An aspartate sits on a strand in the middle of this binding site, offering a partner both a charged side chain and a backbone that can form hydrogen bonds. Nearby lie polar loops and a helix bearing hydrophobic and acidic residues. The target is an Smr domain-containing protein from unclassified Flavobacteriales, and the binder is an antibody Fv.

Target sequence: MTKRFIKKYQPTLELDLHGIQHREVFVLVEDFVLKNQNQLPLKIITGNSEKMKSIVINVLNQHQFNYLNGDYYNRGYIDVLN

Starting design: VH: EVQLVQSGAEVKKPGASVKVSCKASGYTFTYYTIHWVRQAPGQGLEWIGGILPLRSLTIYRRKFQGRVTMTADTSTSTVYMELSSLRSEDTAVYYCARNYAGRLNYWGQGTLVTVSS VL: DVQVTQSPSSLSASVGDRVTITCRSSQSLQDSLGVDMLSWYLHKPGKAPQLLIYEASTRASGVPDRFSGSGSGTDFTLTISSLQPEDFATYYCMQSESDLWTFGQGTKVEIK

Co-folded model of the target and the binder:
């Protein structure tokens, strides 16, 4: 066997919102999730701001994306699902 | 591997502008902020501002507001910082650095900008 | 603006010494879940800064065990347990809790 089929491996795309002002977040997240909706899952790094998370969740709900709000050990991100 | 490669040293006169480039590779350029930090001779590190290439969203330290402009070119994965109305105190090494979750984990090699009459 | 102030501004030490550097913030750097948005950097002339510690106490990849960070809220400490020849440098803390990021003024560690 001289050549293997190389499975296409792509790491999860992540948008990092650290340092971004809350008033800018809706548009950035919308652009990110709609542009990349064929590469789910996506990750949005929010930090632990409840305001930041609520804005992100509002975008996701508006466009009917499923999501998970972090995990038990790290709540500083949101995973965007199909 | 993440790499940030900056343009070469510049010598400028007071009142001129300088534009420093920072070419990024090894990560998804559009979705992480790149920050600019400088060090003047005998001084500490000074944060200038940052840019998210997504929609070229910028934030600047108030001291630099009105004199600094940051831009991003996603087709070349390159960020630019332009500083106008240069003064002698703007002589410094300028670094670009990539943010990840609130920390600057990768840095360019630095660009010396010298402002002299 | 959030100010961060380091102490001391400089110190002289010998290889093998324990070195302690402090960073104090004008306001709490904790986010809503208690994560401290404070990082530490090493900087040598002619080289780019290097991340050592993030979130107050987490060592960055490849950073030796002799570097440790501690503290919370407004008061933070970087400790080098046994100074090595390559550790003579200037050290900076940086806060990234606010949207405007701030470095401390630096602590220069010199060979005695």

All structures and effects here are computed, not measured, with each outcome resting on how a structure prediction model rates the interface. Numbering runs sequentially along each chain. Binder residues are marked VH or VL, and unmarked residues belong to the target.

That aspartate is Asp16, which VH Tyr31, VH Tyr32 and VH Ala101 all contact at the start. Each trial modifies the working design, meaning the best one so far, and is compared with it.

## Trial 1: VH A101L

With VH A101L, in CDR-H3, predicted binding is much weaker. The alanine makes a backbone hydrogen bond to Asp16, while the leucine variant cannot be placed reliably on the target. Leucine has the same backbone, so its extra bulk is the likely problem.

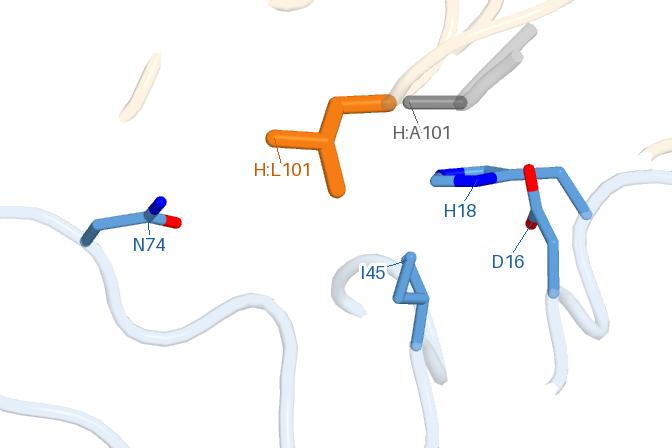
VH A101L near Asp16, His18, Ile45 and Asn74, with the old side chain gray, the new one orange and target residues blue. Throughout, dashed lines are the polar contacts of just the one model drawn; the text counts only contacts that most of the models share.

## Trial 2: VH N99R

VH N99R weakens predicted binding sharply. This CDR-H3 asparagine only brushes Asp16 and His18, and the arginine variant yields no dependable pose. A positive charge near an aspartate looks attractive, but there may be no room for so long a side chain.

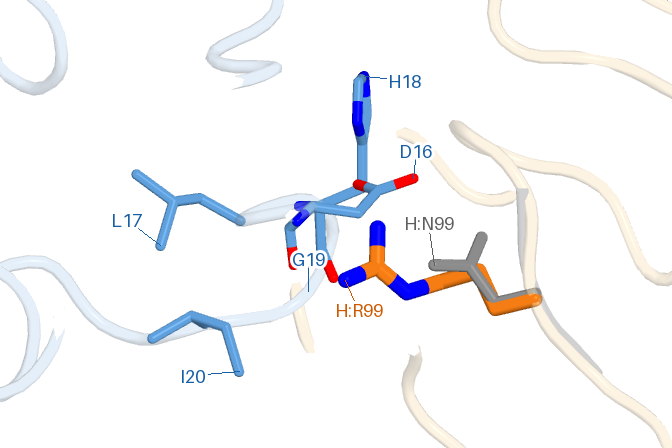
VH N99R laid onto the earlier design's pose, beside the target stretch from Asp16 to Ile20.

## Trial 3: VH A101E

Predicted binding is weaker with VH A101E. The pose is too uncertain to tell whether the backbone hydrogen bond to Asp16 survives. Glutamate brings a negative charge toward that aspartate, yet costs less than leucine, which suggests that charge is not the main constraint.

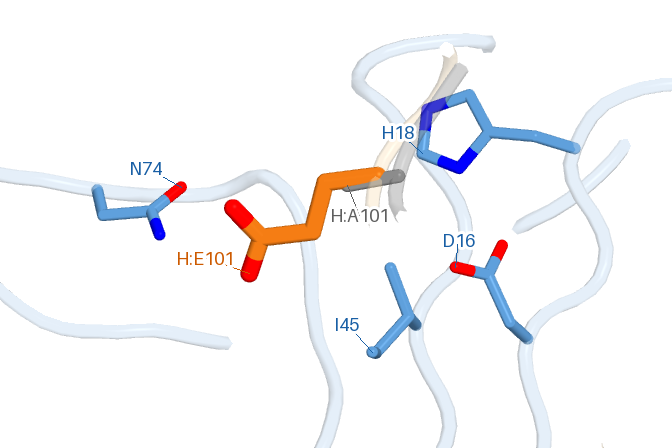
VH A101E with target residues Asp16, His18, Ile45 and Asn74.

## Trial 4: VH Y100H/G102H

The double change VH Y100H/G102H leaves predicted binding far weaker. Beforehand, VH Tyr100 rests against Ile45 and VH Gly102 grazes His18; afterward, there is no trustworthy pose. A smaller, more polar ring may cover Ile45 poorly, or a ring in place of glycine may crowd the loop. The trial cannot separate the two.

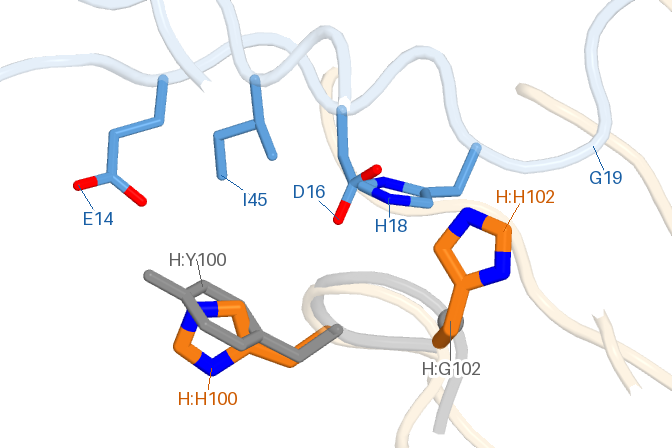
VH Y100H/G102H overlaid on the earlier pose, near Glu14, Asp16, His18, Gly19 and Ile45.

## Trial 5: VH L54K/VL D99E

Combining VH L54K/VL D99E makes predicted binding much weaker. VH Leu54, in CDR-H2, lies against Leu15, Leu28 and target Asp31, while VL Asp99, in CDR-L3, touches Gln21 and hydrogen-bonds to it. The variant's contacts are unresolved. Putting a charge between two leucines is plausibly costly, though the longer acid on VL could share the blame.

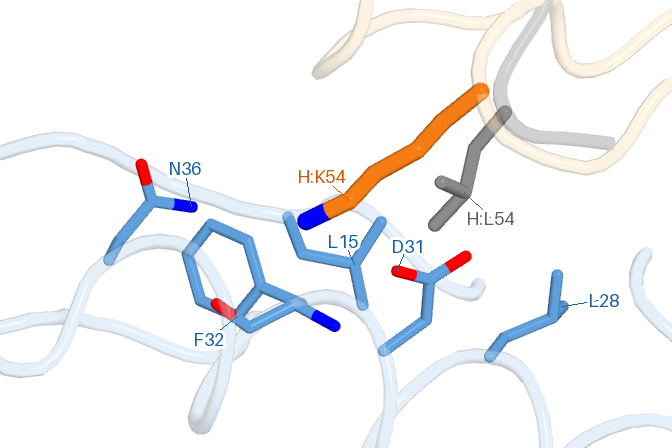
VH L54K on the earlier pose, among target residues Leu15, Leu28, Asp31, Phe32 and Asn36.

## Trial 6: VH L57V

With VH L57V, predicted binding is much stronger, and this variant becomes the working design. The CDR-H2 leucine contacts Ile20, Glu24 and Leu28; valine keeps the helix residues Glu24 and Leu28 and gives up Ile20. A shorter hydrophobic side chain may let the loop settle more comfortably, but the contacts alone do not explain so large a gain.

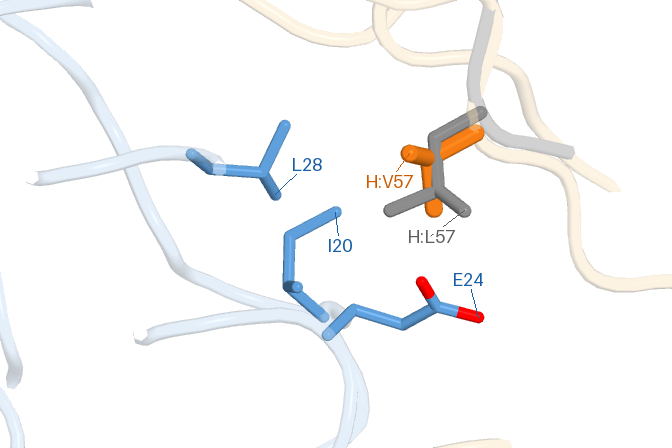
VH L57V beside Ile20, Glu24 and Leu28.

## Trial 7: VH Y31N

VH Y31N, in CDR-H1, gives weaker predicted binding. Tyrosine lies against Leu15 and Phe32, hydrogen-bonds to Asn36 and pairs its backbone with that of Asp16. Asparagine retains Leu15 and the backbone pairing and adds a hydrogen bond to the Glu14 backbone, but loses Phe32 and Asn36. Elsewhere, VL Trp101 meets Gly19 and VH Leu54 leaves target Asp31. The ring's reach to the helix appears to be worth more than the new contacts.

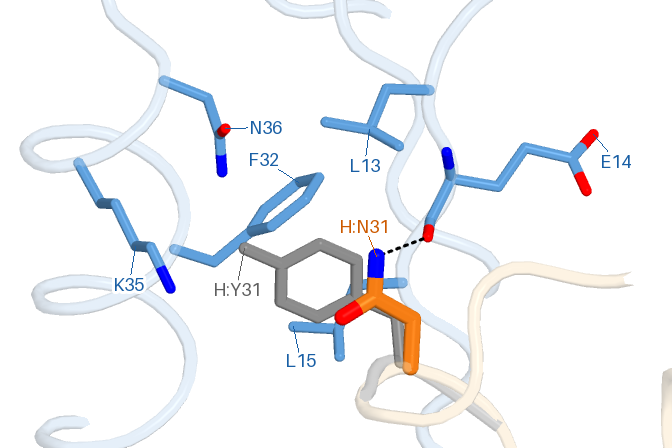
VH Y31N with target residues including Glu14, Leu15, Phe32 and Asn36.

## Trial 8: VH A101K

Predicted binding becomes far weaker with VH A101K. Where alanine makes its backbone bond to Asp16, lysine produces no reliable arrangement, despite its complementary charge. Hydrophobic, acidic and basic replacements have now all lost to alanine, pointing to a shortage of space.

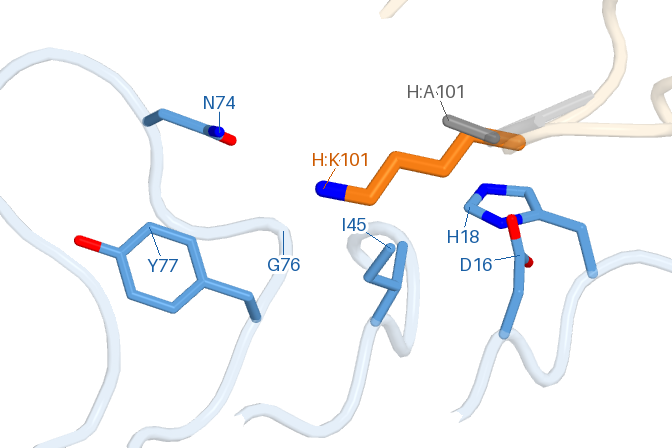
VH A101K laid onto the earlier pose, near Asp16, His18, Ile45, Asn74, Gly76 and Tyr77.

## Trial 9: VH T33S/L54V

VH T33S/L54V greatly weakens predicted binding. VH Thr33 skims His18 and Ile20, and serine skims only His18. VH Leu54 sits against Leu15, Leu28 and target Asp31, whereas valine scarcely reaches the last two. The salt bridge from VH Arg55 to target Asp31 also disappears. A looser hold on the helix is a reasonable explanation, although neither change is tested alone.

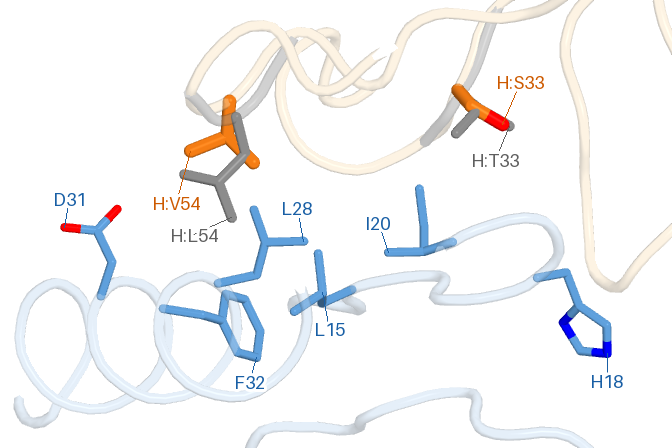
VH T33S/L54V with target residues Leu15, His18, Ile20, Leu28, Asp31 and Phe32.

## Trial 10: VL D99Y

VL D99Y strengthens predicted binding and joins VH L57V in the working design. Going into this trial, the aspartate makes only glancing contact with Gly19 and Gln21. Tyrosine lies against both and hydrogen-bonds to Gln21. Its broad ring and polar tip probably suit a target loop that the short acid hardly reaches.

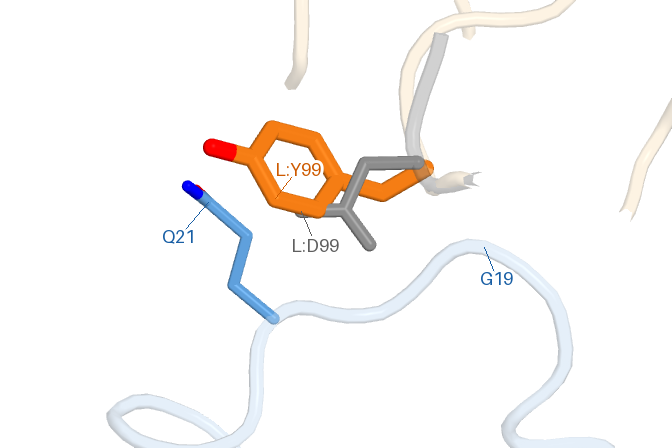
VL D99Y next to Gly19 and Gln21.

## Trial 11: VH T28S

After VH T28S, predicted binding is essentially unchanged, so the threonine stays. Both residues make just a light contact with Leu13, suggesting that threonine's extra methyl group contributes little here.

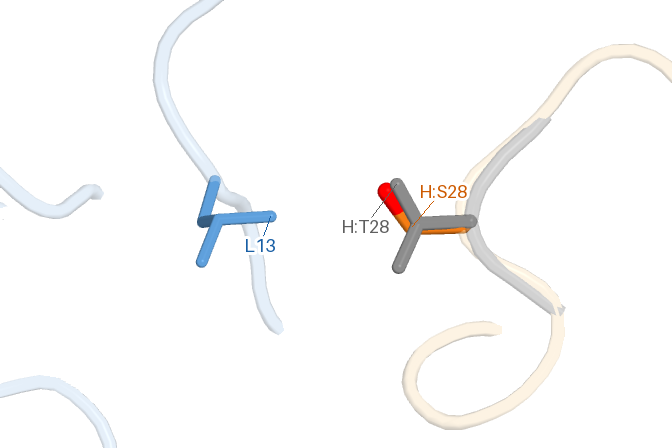
VH T28S beside Leu13.

## Trial 12: VH R55N

With VH R55N, predicted binding is much weaker. The CDR-H2 arginine lies along Val27, Leu28 and target Asp31, forming a salt bridge with the last. Asparagine keeps only Leu28, and neighboring VH Leu54 loses Leu15 and target Asp31. New contacts appear, from VH Tyr31 to Glu14 and from VL Tyr99 to Ile20 and His22, but they apparently cannot replace arginine's reach and charge.

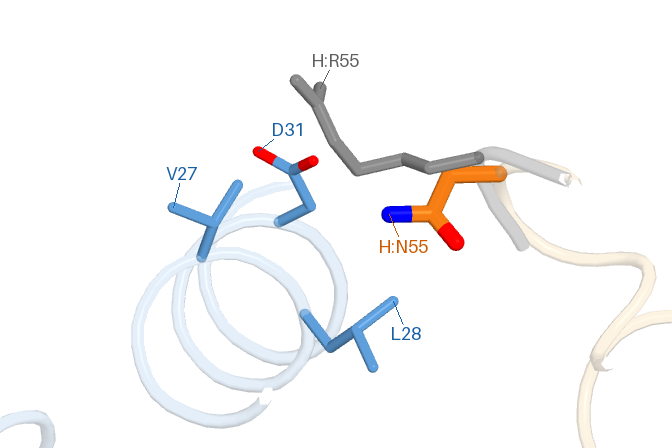
VH R55N with target residues Val27, Leu28 and Asp31.

## Trial 13: VH R55V

VH R55V also makes predicted binding far weaker. This variant has no dependable pose to inspect. Valine is hydrophobic, but it cannot form the salt bridge to target Asp31 and is probably too short to cover Val27 and Leu28 as arginine does.

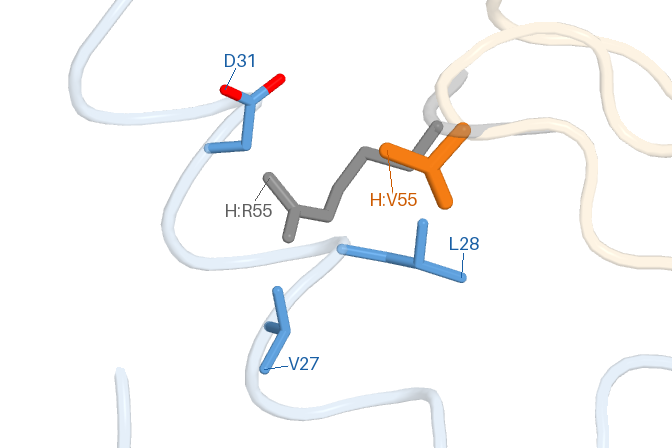
VH R55V near target residues Val27, Leu28 and Asp31.

## Trial 14: VH R55G

Predicted binding is weaker with VH R55G. Arginine's packing and salt bridge give way to a faint touch on Leu28, and VH Leu54 loses target Asp31. Meanwhile, VL Met37 contacts His18, VL Ser96 makes a backbone hydrogen bond to it, and VL Tyr99 reaches Ile20. These gains, or glycine's flexibility, may explain why the penalty is milder than for asparagine or valine.

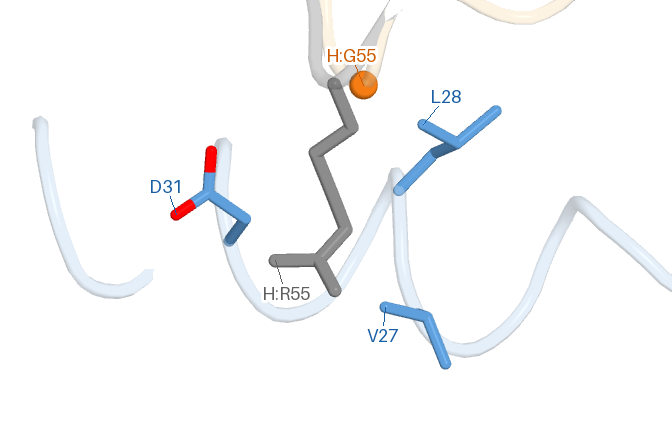
VH R55G beside target residues Val27, Leu28 and Asp31.

## Trial 15: VH N105P/VL S32D

The pair VH N105P/VL S32D gives stronger predicted binding, and both changes enter the working design. VH position 105 has no consistent target contact as either residue. In CDR-L1, VL Ser32 hydrogen-bonds to the Asn48 backbone, while the aspartate bonds to the Glu50 backbone, close to that residue's own negative charge. Proline might stiffen CDR-H3 helpfully, but the contacts do not account for the gain, and neither change can be credited alone.

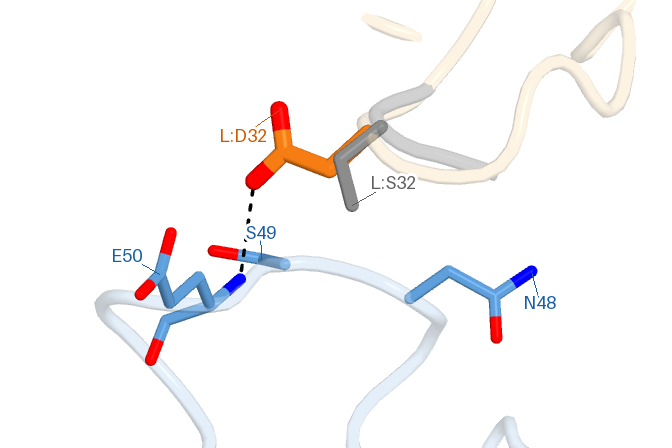
VL S32D with Asn48, Ser49 and Glu50.

## Trial 16: VH Y31R

VH Y31R leaves predicted binding much weaker. Arginine preserves the Phe32 contact and the hydrogen bonds to Asp16 and Asn36, but leans on Glu14 instead of Leu15. Elsewhere, VH Thr28 loses Leu13 and VH Leu54 loses target Asp31, while VH Thr33 gains Ile20 and VL Tyr99 gains a hydrogen bond to Gln21. Taken with the asparagine result, this suggests a preference for an aromatic ring that spans both Leu15 and Phe32.

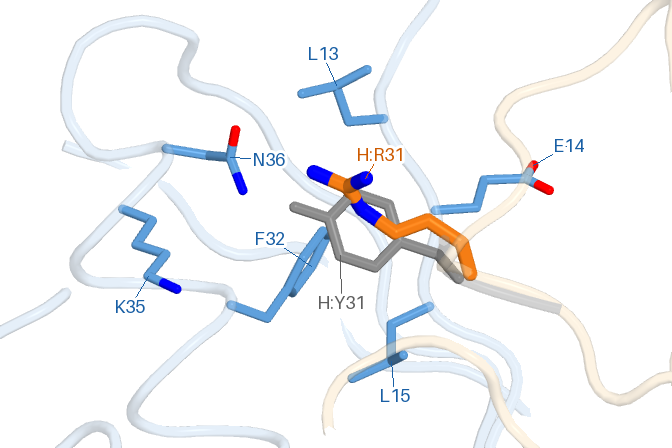
VH Y31R among Leu13, Glu14, Leu15, Phe32, Lys35 and Asn36.

## What this target wants

The best design overall comes from trial 15 and carries VH L57V/N105P and VL S32D/D99Y. Its interface is confidently modelled, and its predicted binding is much stronger than the starting design's.

Final design: VH: EVQLVQSGAEVKKPGASVKVSCKASGYTFTYYTIHWVRQAPGQGLEWIGGILPLRSVTIYRRKFQGRVTMTADTSTSTVYMELSSLRSEDTAVYYCARNYAGRLPYWGQGTLVTVSS VL: DVQVTQSPSSLSASVGDRVTITCRSSQSLQDDLGVDMLSWYLHKPGKAPQLLIYEASTRASGVPDRFSGSGSGTDFTLTISSLQPEDFATYYCMQSESYLWTFGQGTKVEIK

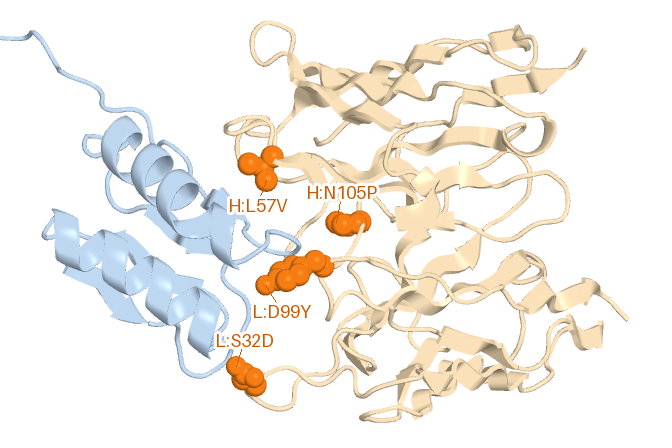
The whole final complex, with the target pale blue, the binder pale orange and side chains that differ from the start as orange spheres.

Around Asp16, the predictions favor a close approach through hydrogen bonds, made by VH Asn99 and the backbones of VH Tyr31 and VH Ala101. They also favor tyrosine's ring at VH 31, covering Leu15 and Phe32 while reaching Asn36.

Along the helix, they favor hydrophobic side chains of particular lengths: VH Leu52 and VH Leu54 cover Leu15 and Leu28, and the shorter valine suits VH 57. VH Arg55 adds a long side chain and a salt bridge to target Asp31. On the loop from Gly19 to Gln21, an aromatic residue with a polar tip does well, with VL Tyr99 ending up hydrogen-bonded to His22. VH Pro105 and VL Asp32 are supported only as a pair, and VH 28 accepts serine or threonine.

The predictions argue against larger side chains at VH 99 or 101, against shortening VH Arg55 and against giving up the ring at VH 31. Paired changes involving VH Leu54, or VH Tyr100 and VH Gly102, also fare poorly. Although the site has several acidic residues, every variant that introduces lysine or arginine has much weaker predicted binding, so a complementary charge appears to help only where the side chain also fits.